An exposed stretch of β-strands is an awkward surface to bind, because its polar and charged side chains are already well served by water. At this site on a bacterial thioesterase domain-containing protein, they lie among a few hydrophobic residues, so a binder must cover nonpolar surface while replacing the hydrogen bonds it displaces.

Target sequence: MNDTSVPEGFKPIKRLAAFMEMLGPIYVKTVGKSHIVALRIDEKHLNIAGIAHGGMLVTLADSALGINLSYHDEPPRRLVTVNLSTDFLQPAKLGDWIEAHVTVQRMGIHLAFASCNLMCGTKHVLRASGVFAVLQAGSTIPSKERFDG

Starting binder sequence: DEKFEKAKKKELKKYQKREDKLSKKYAKLRDKKADGMSQEEFQKELAELNEERAEVQEEFADKLEEIYEERDKENQ

This is the structural model for those sequences.
């Protein structure tokens, strides 16, 4: 039995790269400085065993980490993933509403560090830790490319 | 820049070894949950592992920032 509703406060991300659109719709809810990135598990997200594909979950985590770090300061900064560490904890199933909750650990001149938990309700699906390189000065995200457009 | 890249690789390798040890702990916790551990116990142990993980990442961040600061001095 699948819940198709979108929880209150979540809005679809307007500007998704083509790869992320294939996984979409992808939603964001901004609470203070935090951006909770989310999606509902659909048939296209499943592996052959019928649970959410691990690689797709990692992609969601990476995107959530990147969004929270990029928009940590004004103007938003471009980042590239340097290292991503993940641990799978509990399976995500068809119909699950998955929320990526990010904690920014450090936003430095050259490097940014954050962690992420993928949650379905109280179920802990995946934890991730990311190290990102902050691209050089002048590599800011213009307003027309921002995820909130 | 060969020295800079070697220093980064050395610290990344140390970090990855510490991550590997933590991943084994996460895998054991995952298995305990699958074997019937209560949600409350699972969340408590997970929080402790996440705190240990944060400490490992903070130490790694400290070391990497030192390496970048040394490179910035040499490029002035």

The 76-residue binder meets the site with two helices. Every structure and every verdict on binding here comes from a prediction of the interface, not from measurement. Each candidate is made from the best design so far and compared with it.

## Candidate 1

Swapping Gln16 to Met in helix 1 and Gln39 to Glu in helix 2 sends computed binding down. Gln16 only grazes the target's Asn83, and Met finds no steady partner. Gln39 hydrogen-bonds to the target backbone at Thr122, a bond that Glu loses, perhaps because a carboxylate lacks the amide's donor group.

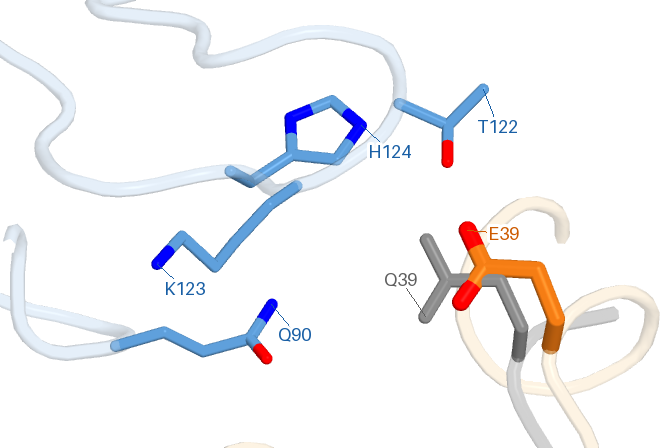
Gln39 to Glu near Gln90, Thr122 and His124, with the old side chain gray, the new one orange and target residues blue. The close-ups each come from a single predicted structure, whose polar contacts are dashed; the discussion ignores those that don't recur across predictions.

## Candidate 2

With Arg30 to Phe, Ala54 to Gln and Glu65 to Ala, the design is far less likely to bind, by the model. No reliable complex emerges. Originally, Arg30 rests against the target's Leu89, Ala54 brushes its Gln105, and Glu65 forms a salt bridge with its Arg106. Removing that charge pair is one plausible cost.

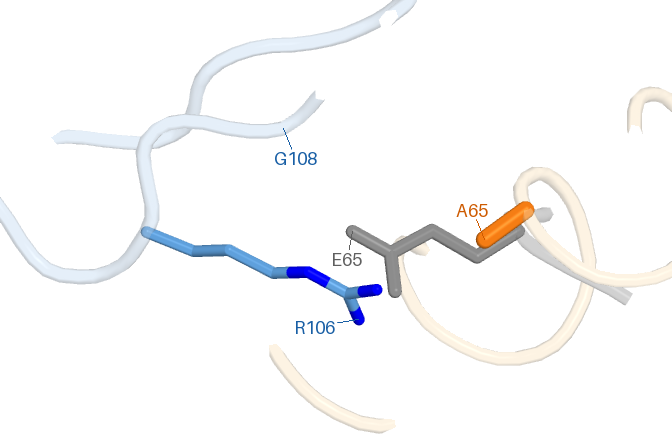
Glu65 to Ala, with the target's Arg106 and Gly108.

## Candidate 3

Glu19 to Arg and Tyr26 to Arg, both in helix 1, make computed binding fall sharply. The binder can no longer be placed with confidence. Glu19 normally bonds to the target's Ser85 and Arg127, while Tyr26 covers its Asp87, Leu89 and Arg127. Two new positive charges near Arg127, or the missing ring, could be responsible.

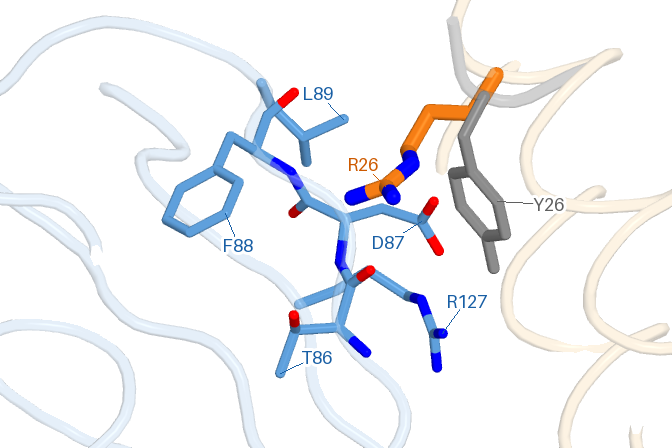
Tyr26 to Arg near the target's Asp87, Leu89 and Arg127, with the variant laid onto the earlier pose.

## Candidate 4

A single swap in helix 2, Ala61 to His, lowers computed binding. Like Ala, His lies against the target's Arg106 and Phe113, but its neighbors suffer. The binder's Gln57 loses its contact with Phe113 and its bond to the Gly130 backbone, and Glu58 loses its salt bridge to Arg106. The ring probably crowds a close fit.

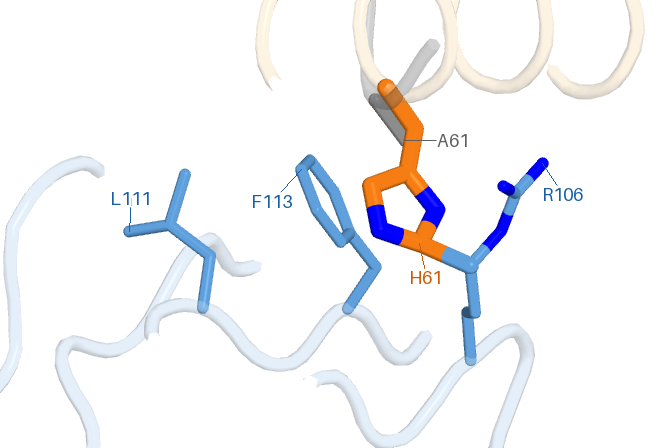
Ala61 to His, with the target's Arg106, Leu111 and Phe113.

## Candidate 5

Leu12 to Ile, Phe42 to Trp and Ala61 to Asn leave the design much less likely to bind, by the model. Leu12 is marginal to the interface, whereas Phe42 sits against the target's Gln90 and His124, and Ala61 against its Arg106 and Phe113. Either enlargement might disturb the fit, but there is no dependable pose to check.

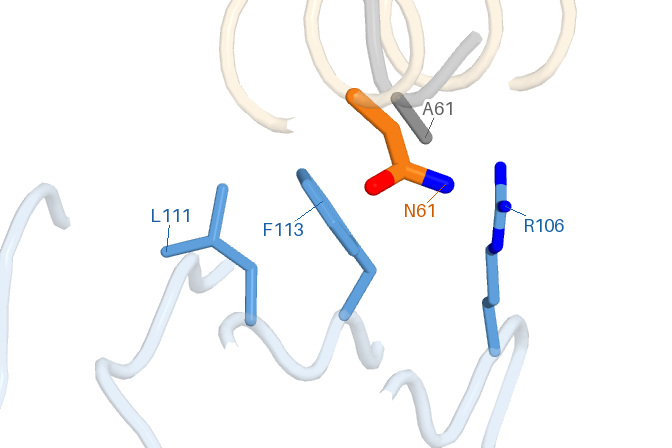
Ala61 to Asn, beside the target's Arg106, Leu111 and Phe113.

## Candidate 6

After Tyr15 to Arg and Lys33 to Arg in helix 1, computed binding is about the same. Arg15 turns a faint contact with the target's Asn83 into a hydrogen bond, and Arg33 leans on its Gln90 as Lys does. The binder's Gln57 meanwhile loses a bond to Gln105, which may offset the gain. Neither swap is kept.

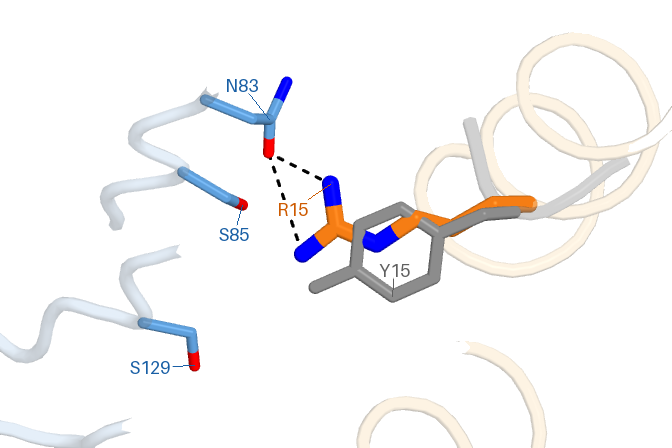
Tyr15 to Arg, with the target's Asn83, Ser85 and Ser129.

## Candidate 7

Tyr26 to Trp, paired with Leu64 to Val, brings a steep drop in computed binding. The modelled complex becomes uncertain. Trp may be too broad for the place Tyr occupies over the target's Asp87, Leu89 and Arg127. In helix 2, the shorter Val may fail to reach the target's Leu111, and it favors a helix less than Leu does.

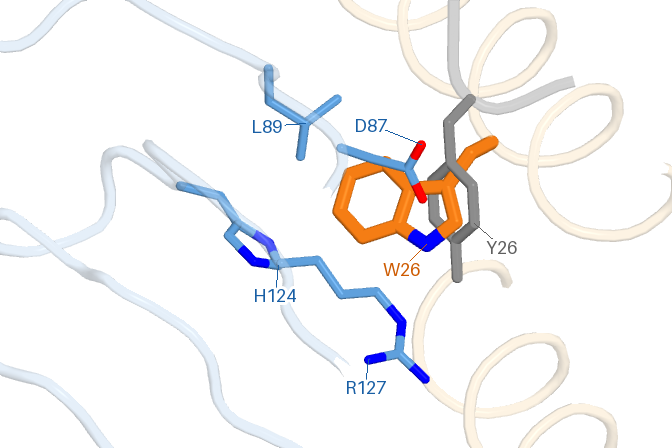
Tyr26 to Trp, among the target's Asp87, Leu89, His124 and Arg127.

## Candidate 8

Helix 2 takes Phe42 to Leu, Asp62 to Phe and Tyr68 to Pro, and computed binding goes far down. No trustworthy pose remains. The swaps remove a ring from beside the target's Gln90 and His124, an acid from its Arg106, and another ring from its His110 and Leu111. Proline, lacking a backbone NH, may also break the helix.

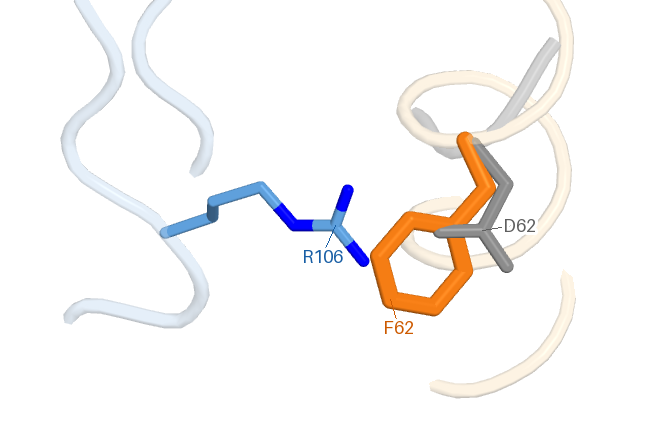
Asp62 to Phe beside the target's Arg106, with the variant laid onto the earlier pose.

## Candidate 9

The design carrying Glu19 to Tyr and Phe42 to Ile is far less likely to bind, by the model. Again its placement is unresolved. Tyr cannot reproduce the salt bridge to the target's Arg127, and Ile offers no flat face to its Gln90 and His124. Phe42 has now been replaced in three steep declines, though never alone.

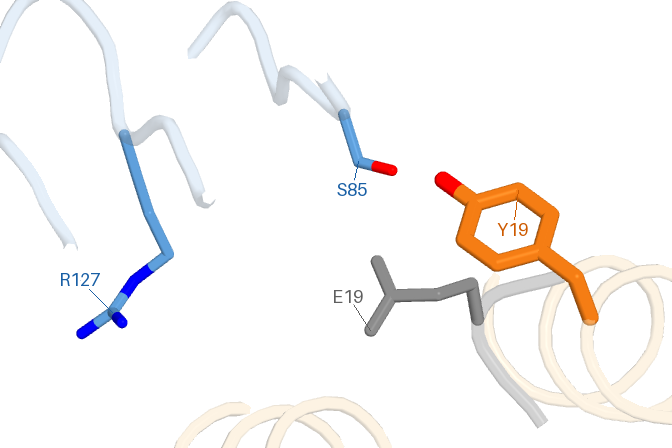
Glu19 to Tyr, with the target's Ser85 and Arg127.

## Candidate 10

When helix 2 receives Gln57 to Arg and Ala61 to Gly, computed binding goes down. Gln57 bonds to the target's Gln105, Ser129 and Gly130 backbone, and Ala61 touches its Arg106 and Phe113, but neither replacement holds a steady contact. The binder's Phe42 also leaves Gln90 and its Glu65 leaves Arg106, suggesting that the whole binder shifts.

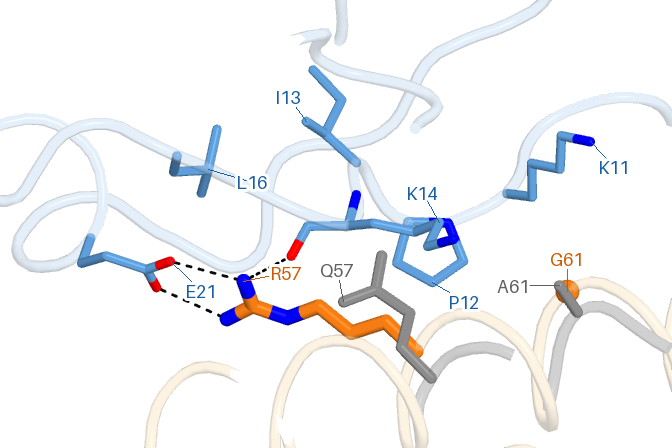
Gln57 to Arg and Ala61 to Gly near the target's Lys11, Ile13, Lys14 and Leu16, with the old binder laid onto the new pose.

## Candidate 11

Ala54 to Leu and Ala61 to Gln, both in helix 2, raise computed binding. Gln61 stays against the target's Arg106 and Phe113 and adds hydrogen bonds to Gln105 and Arg106, while Leu54 still only skims Gln105. The binder's Gln39 gains a bond to Gln90, although Gln57 gives up several contacts. Neither swap can be credited alone, and both enter the best design so far.

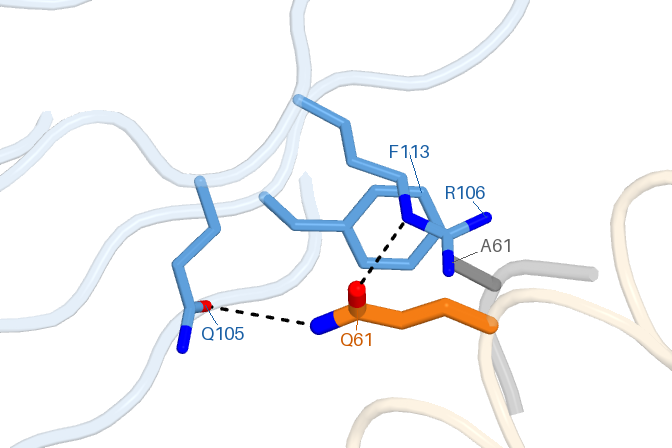
Ala61 to Gln, with the target's Gln105, Arg106 and Phe113.

## Candidate 12

Combining Arg53 to Leu, Gln57 to Arg and Gln61 to Leu cuts computed binding heavily. Leu53 still touches the target's Arg127 but cannot form a salt bridge with Asp87. Arg57 keeps a hydrogen bond to the target's Gln105 and loses one to Ser129, and Leu61 makes neither of Gln's bonds. This stretch of helix 2 may now leave too many polar groups unpaired.

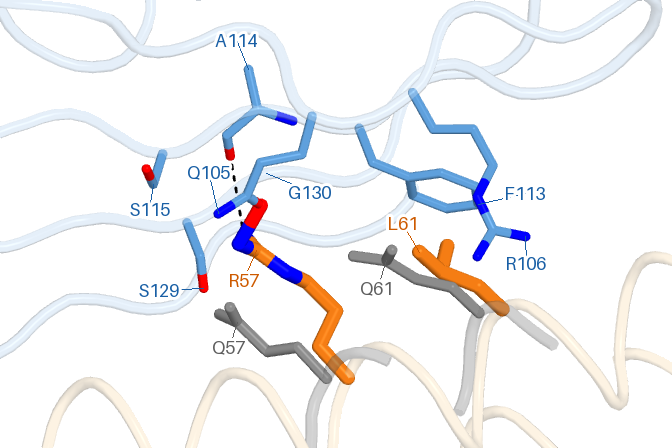
Gln57 to Arg and Gln61 to Leu, near the target's Gln105, Arg106, Phe113 and Ser129.

## Candidate 13

Ser23 to Thr, Phe60 to Tyr and Asp62 to Leu make the design much less likely to bind, by the model. In helix 1, Thr loses Ser's bond to the target's Asp87 despite retaining a hydroxyl. In helix 2, Tyr60 loses a light contact with the target's Phe113 and Val131, and Leu62 cannot pair with Arg106. The binder's Gln61 also sheds both hydrogen bonds, so the damage appears widespread.

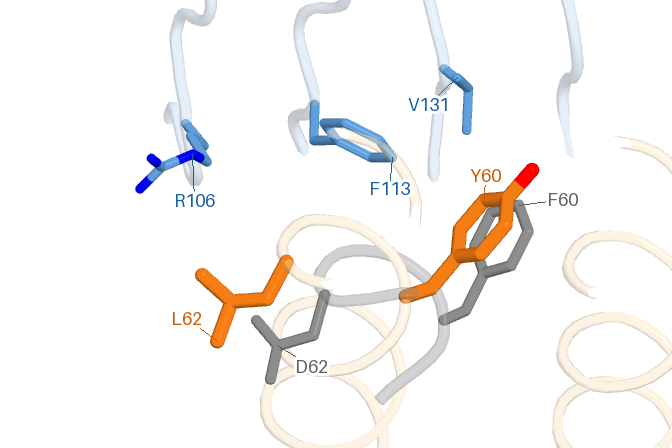
Phe60 to Tyr and Asp62 to Leu, with the target's Arg106, Phe113 and Val131.

## Candidate 14

With Glu19 to Arg and Gln43 to Glu, computed binding declines. Locally, both look favorable: Arg19 keeps the bond to the target's Ser85 and adds a salt bridge to Asp87, and Glu43 in helix 2 bonds to its His124. However, the binder's Gln39 loses its bonds to Gln90 and Thr122, and Leu64 parts from Phe113. These losses may outweigh the gains.

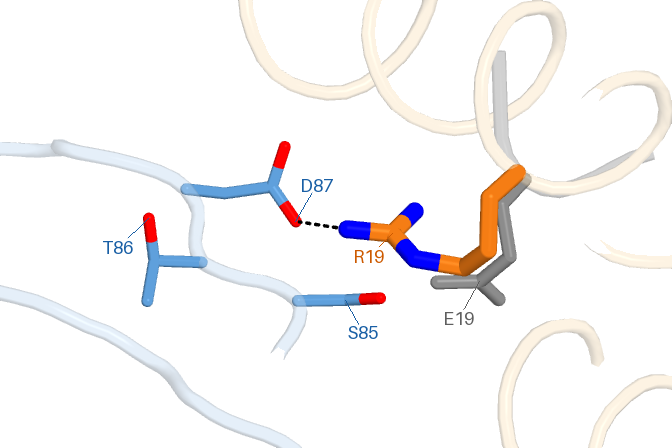
Glu19 to Arg, with the target's Ser85, Thr86 and Asp87.

## Candidate 15

Glu19 to Arg and Gln43 to Glu are now joined by Gln61 to Ala, and computed binding goes up. Arg19 again pairs with the target's Asp87, while Glu43 makes only faint contact. Ala61 gives up two hydrogen bonds but still meets the target's Arg106 and Phe113.

Only position 61 differs from candidate 14, so Ala is preferred to Gln in this background. A small side chain may let helix 2 seat better, and the binder's Gln39 and Leu64 do retain their contacts with Thr122 and Phe113. All three swaps are carried forward, alongside Leu54.

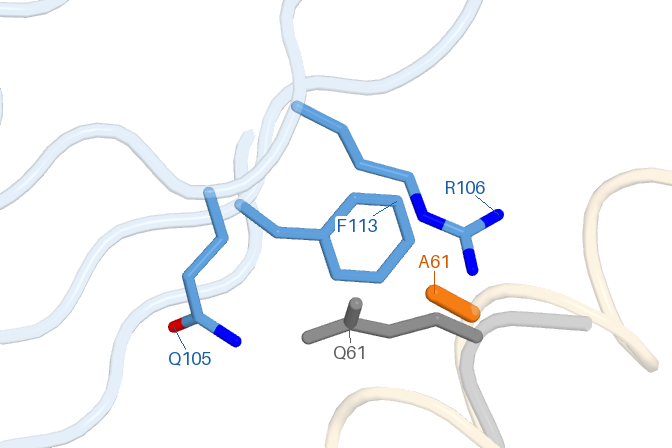
Gln61 to Ala, with the target's Gln105, Arg106 and Phe113.

## Candidate 16

Computed binding after Leu54 to Tyr and Gln57 to Ser is far lower. Position 54 still rests on the target's Gln105 and even gains a backbone hydrogen bond to it. Ser57, however, loses all of Gln's bonds to the target's Gln105, Ser129 and Gly130. Its short reach is the likelier cause, though Tyr's bulk may contribute.

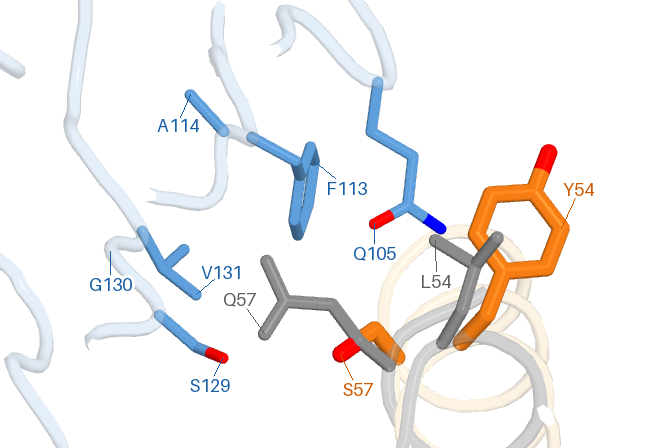
Gln57 to Ser and Leu54 to Tyr, near the target's Gln105, Phe113, Ser129 and Gly130.

## Candidate 17

Arg53 to Gln, alone in helix 2, makes the design more likely to bind, by the model. Arg53 bonds to the target's Ser85 backbone, Asp87 and Ser129, but sits close to the like-charged Arg127. Gln retains the Ser129 bond and the contact with Arg127 without that repulsion, which probably explains the gain. The binder's Tyr26 returns to Arg127, and Arg19 still pairs with Asp87, although it now lies near Arg127 itself. Gln53 joins the best design so far.

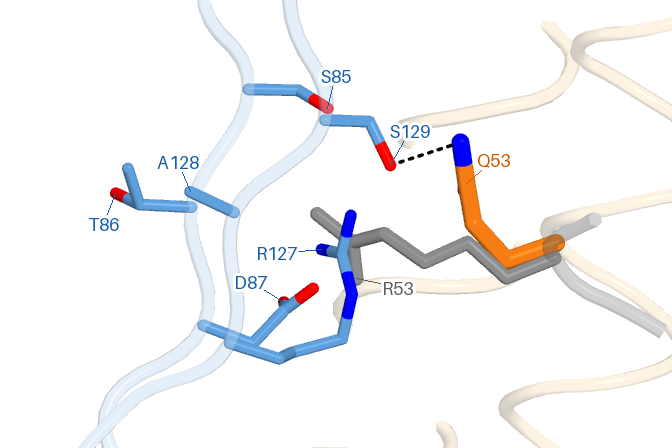
Arg53 to Gln, with the target's Ser85, Asp87, Arg127 and Ser129.

## Candidate 18

Glu43 to Gln and Asp62 to Tyr together take computed binding down. In the best design so far, Glu43 hydrogen-bonds to the target's His124 and Asp62 forms a salt bridge with its Arg106. Both neutral replacements make only glancing contact, and the binder's Ala61 also loses touch with Arg106. Either acid, or both, may matter.

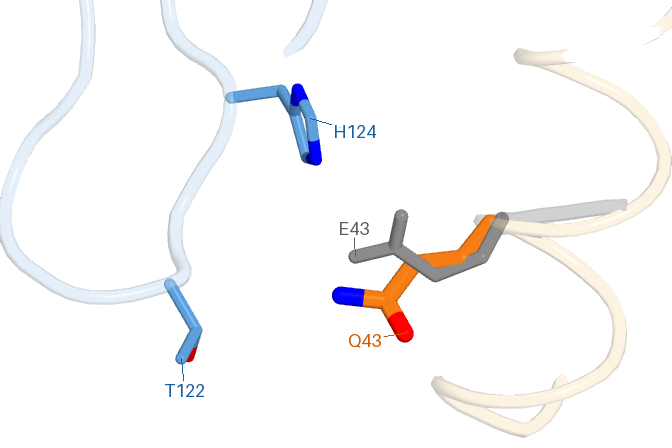
Glu43 to Gln, with the target's Thr122 and His124.

## Candidate 19

Trimming Leu46 to Ala and Leu54 to Val in helix 2 leaves the design less likely to bind, by the model. Val54 still reaches the target's Gln105, but Ala46 loses Leu89 and hardly meets His124. The binder's Tyr26 and Phe42 pick up contact with Leu89, while Glu43 loses its bond to His124. The neighboring rings apparently cannot make up for the missing bulk.

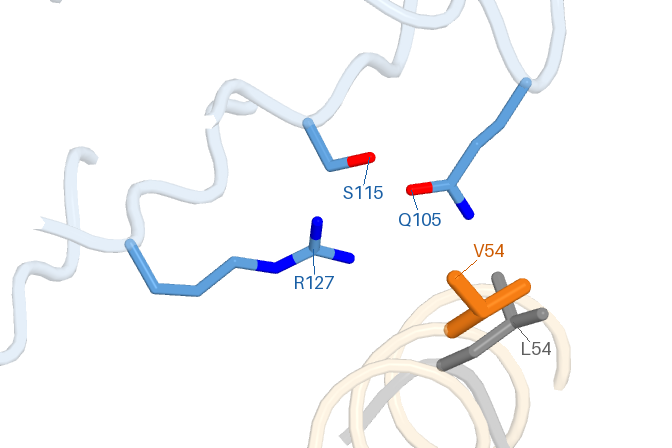
Leu54 to Val, with the target's Gln105, Ser115 and Arg127.

## The resulting design

Candidate 17 is the best overall. It has a confidently predicted interface and is far more likely to bind than the starting design, by the model. Its net swaps are Glu19 to Arg, Gln43 to Glu, Arg53 to Gln and Ala54 to Leu.

Final binder sequence: DEKFEKAKKKELKKYQKRRDKLSKKYAKLRDKKADGMSQEEFEKELAELNEEQLEVQEEFADKLEEIYEERDKENQ

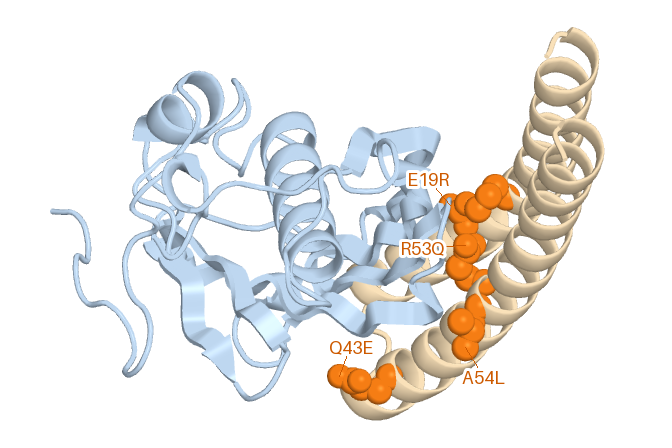
The whole final complex, with the target pale blue, the binder pale orange and side chains that differ from the start as orange spheres.

## What this target wants

The predictions favor a binder that matches the site's charges locally. The target's Arg106 is met by the binder's Glu58, Asp62 and Glu65, and its Asp87 by Arg19 and the hydroxyl of Ser23. Beside the target's Arg127, neutral Gln at position 53 is preferred to Arg, while Gln57 has the length to bond to the strand backbone.

The predicted packing relies on aromatic and leucine side chains. The binder's Tyr26, Phe42 and Leu46 cover the region around the target's Leu89, His124 and Arg127, flanked by hydrogen bonds from Gln39 and Glu43. Further along helix 2, Leu54 meets the target's Gln105, and Phe60, Leu64 and Tyr68 cover its Val131, Phe113 and Leu111. Position 61 is well served by Ala: Gln is workable in one background, but Ala beats both Gln and His in direct comparisons.

The predictions argue against a bulky ring at 61, a positive charge at 53, Arg or Ser at 57, and removal of the acids facing the target's Arg106. They also discourage replacing Tyr26 or Phe42 and shortening Leu46. Only the preferences at 53 and 61 rest on isolated swaps; the rest are inferred from contacts and combined changes.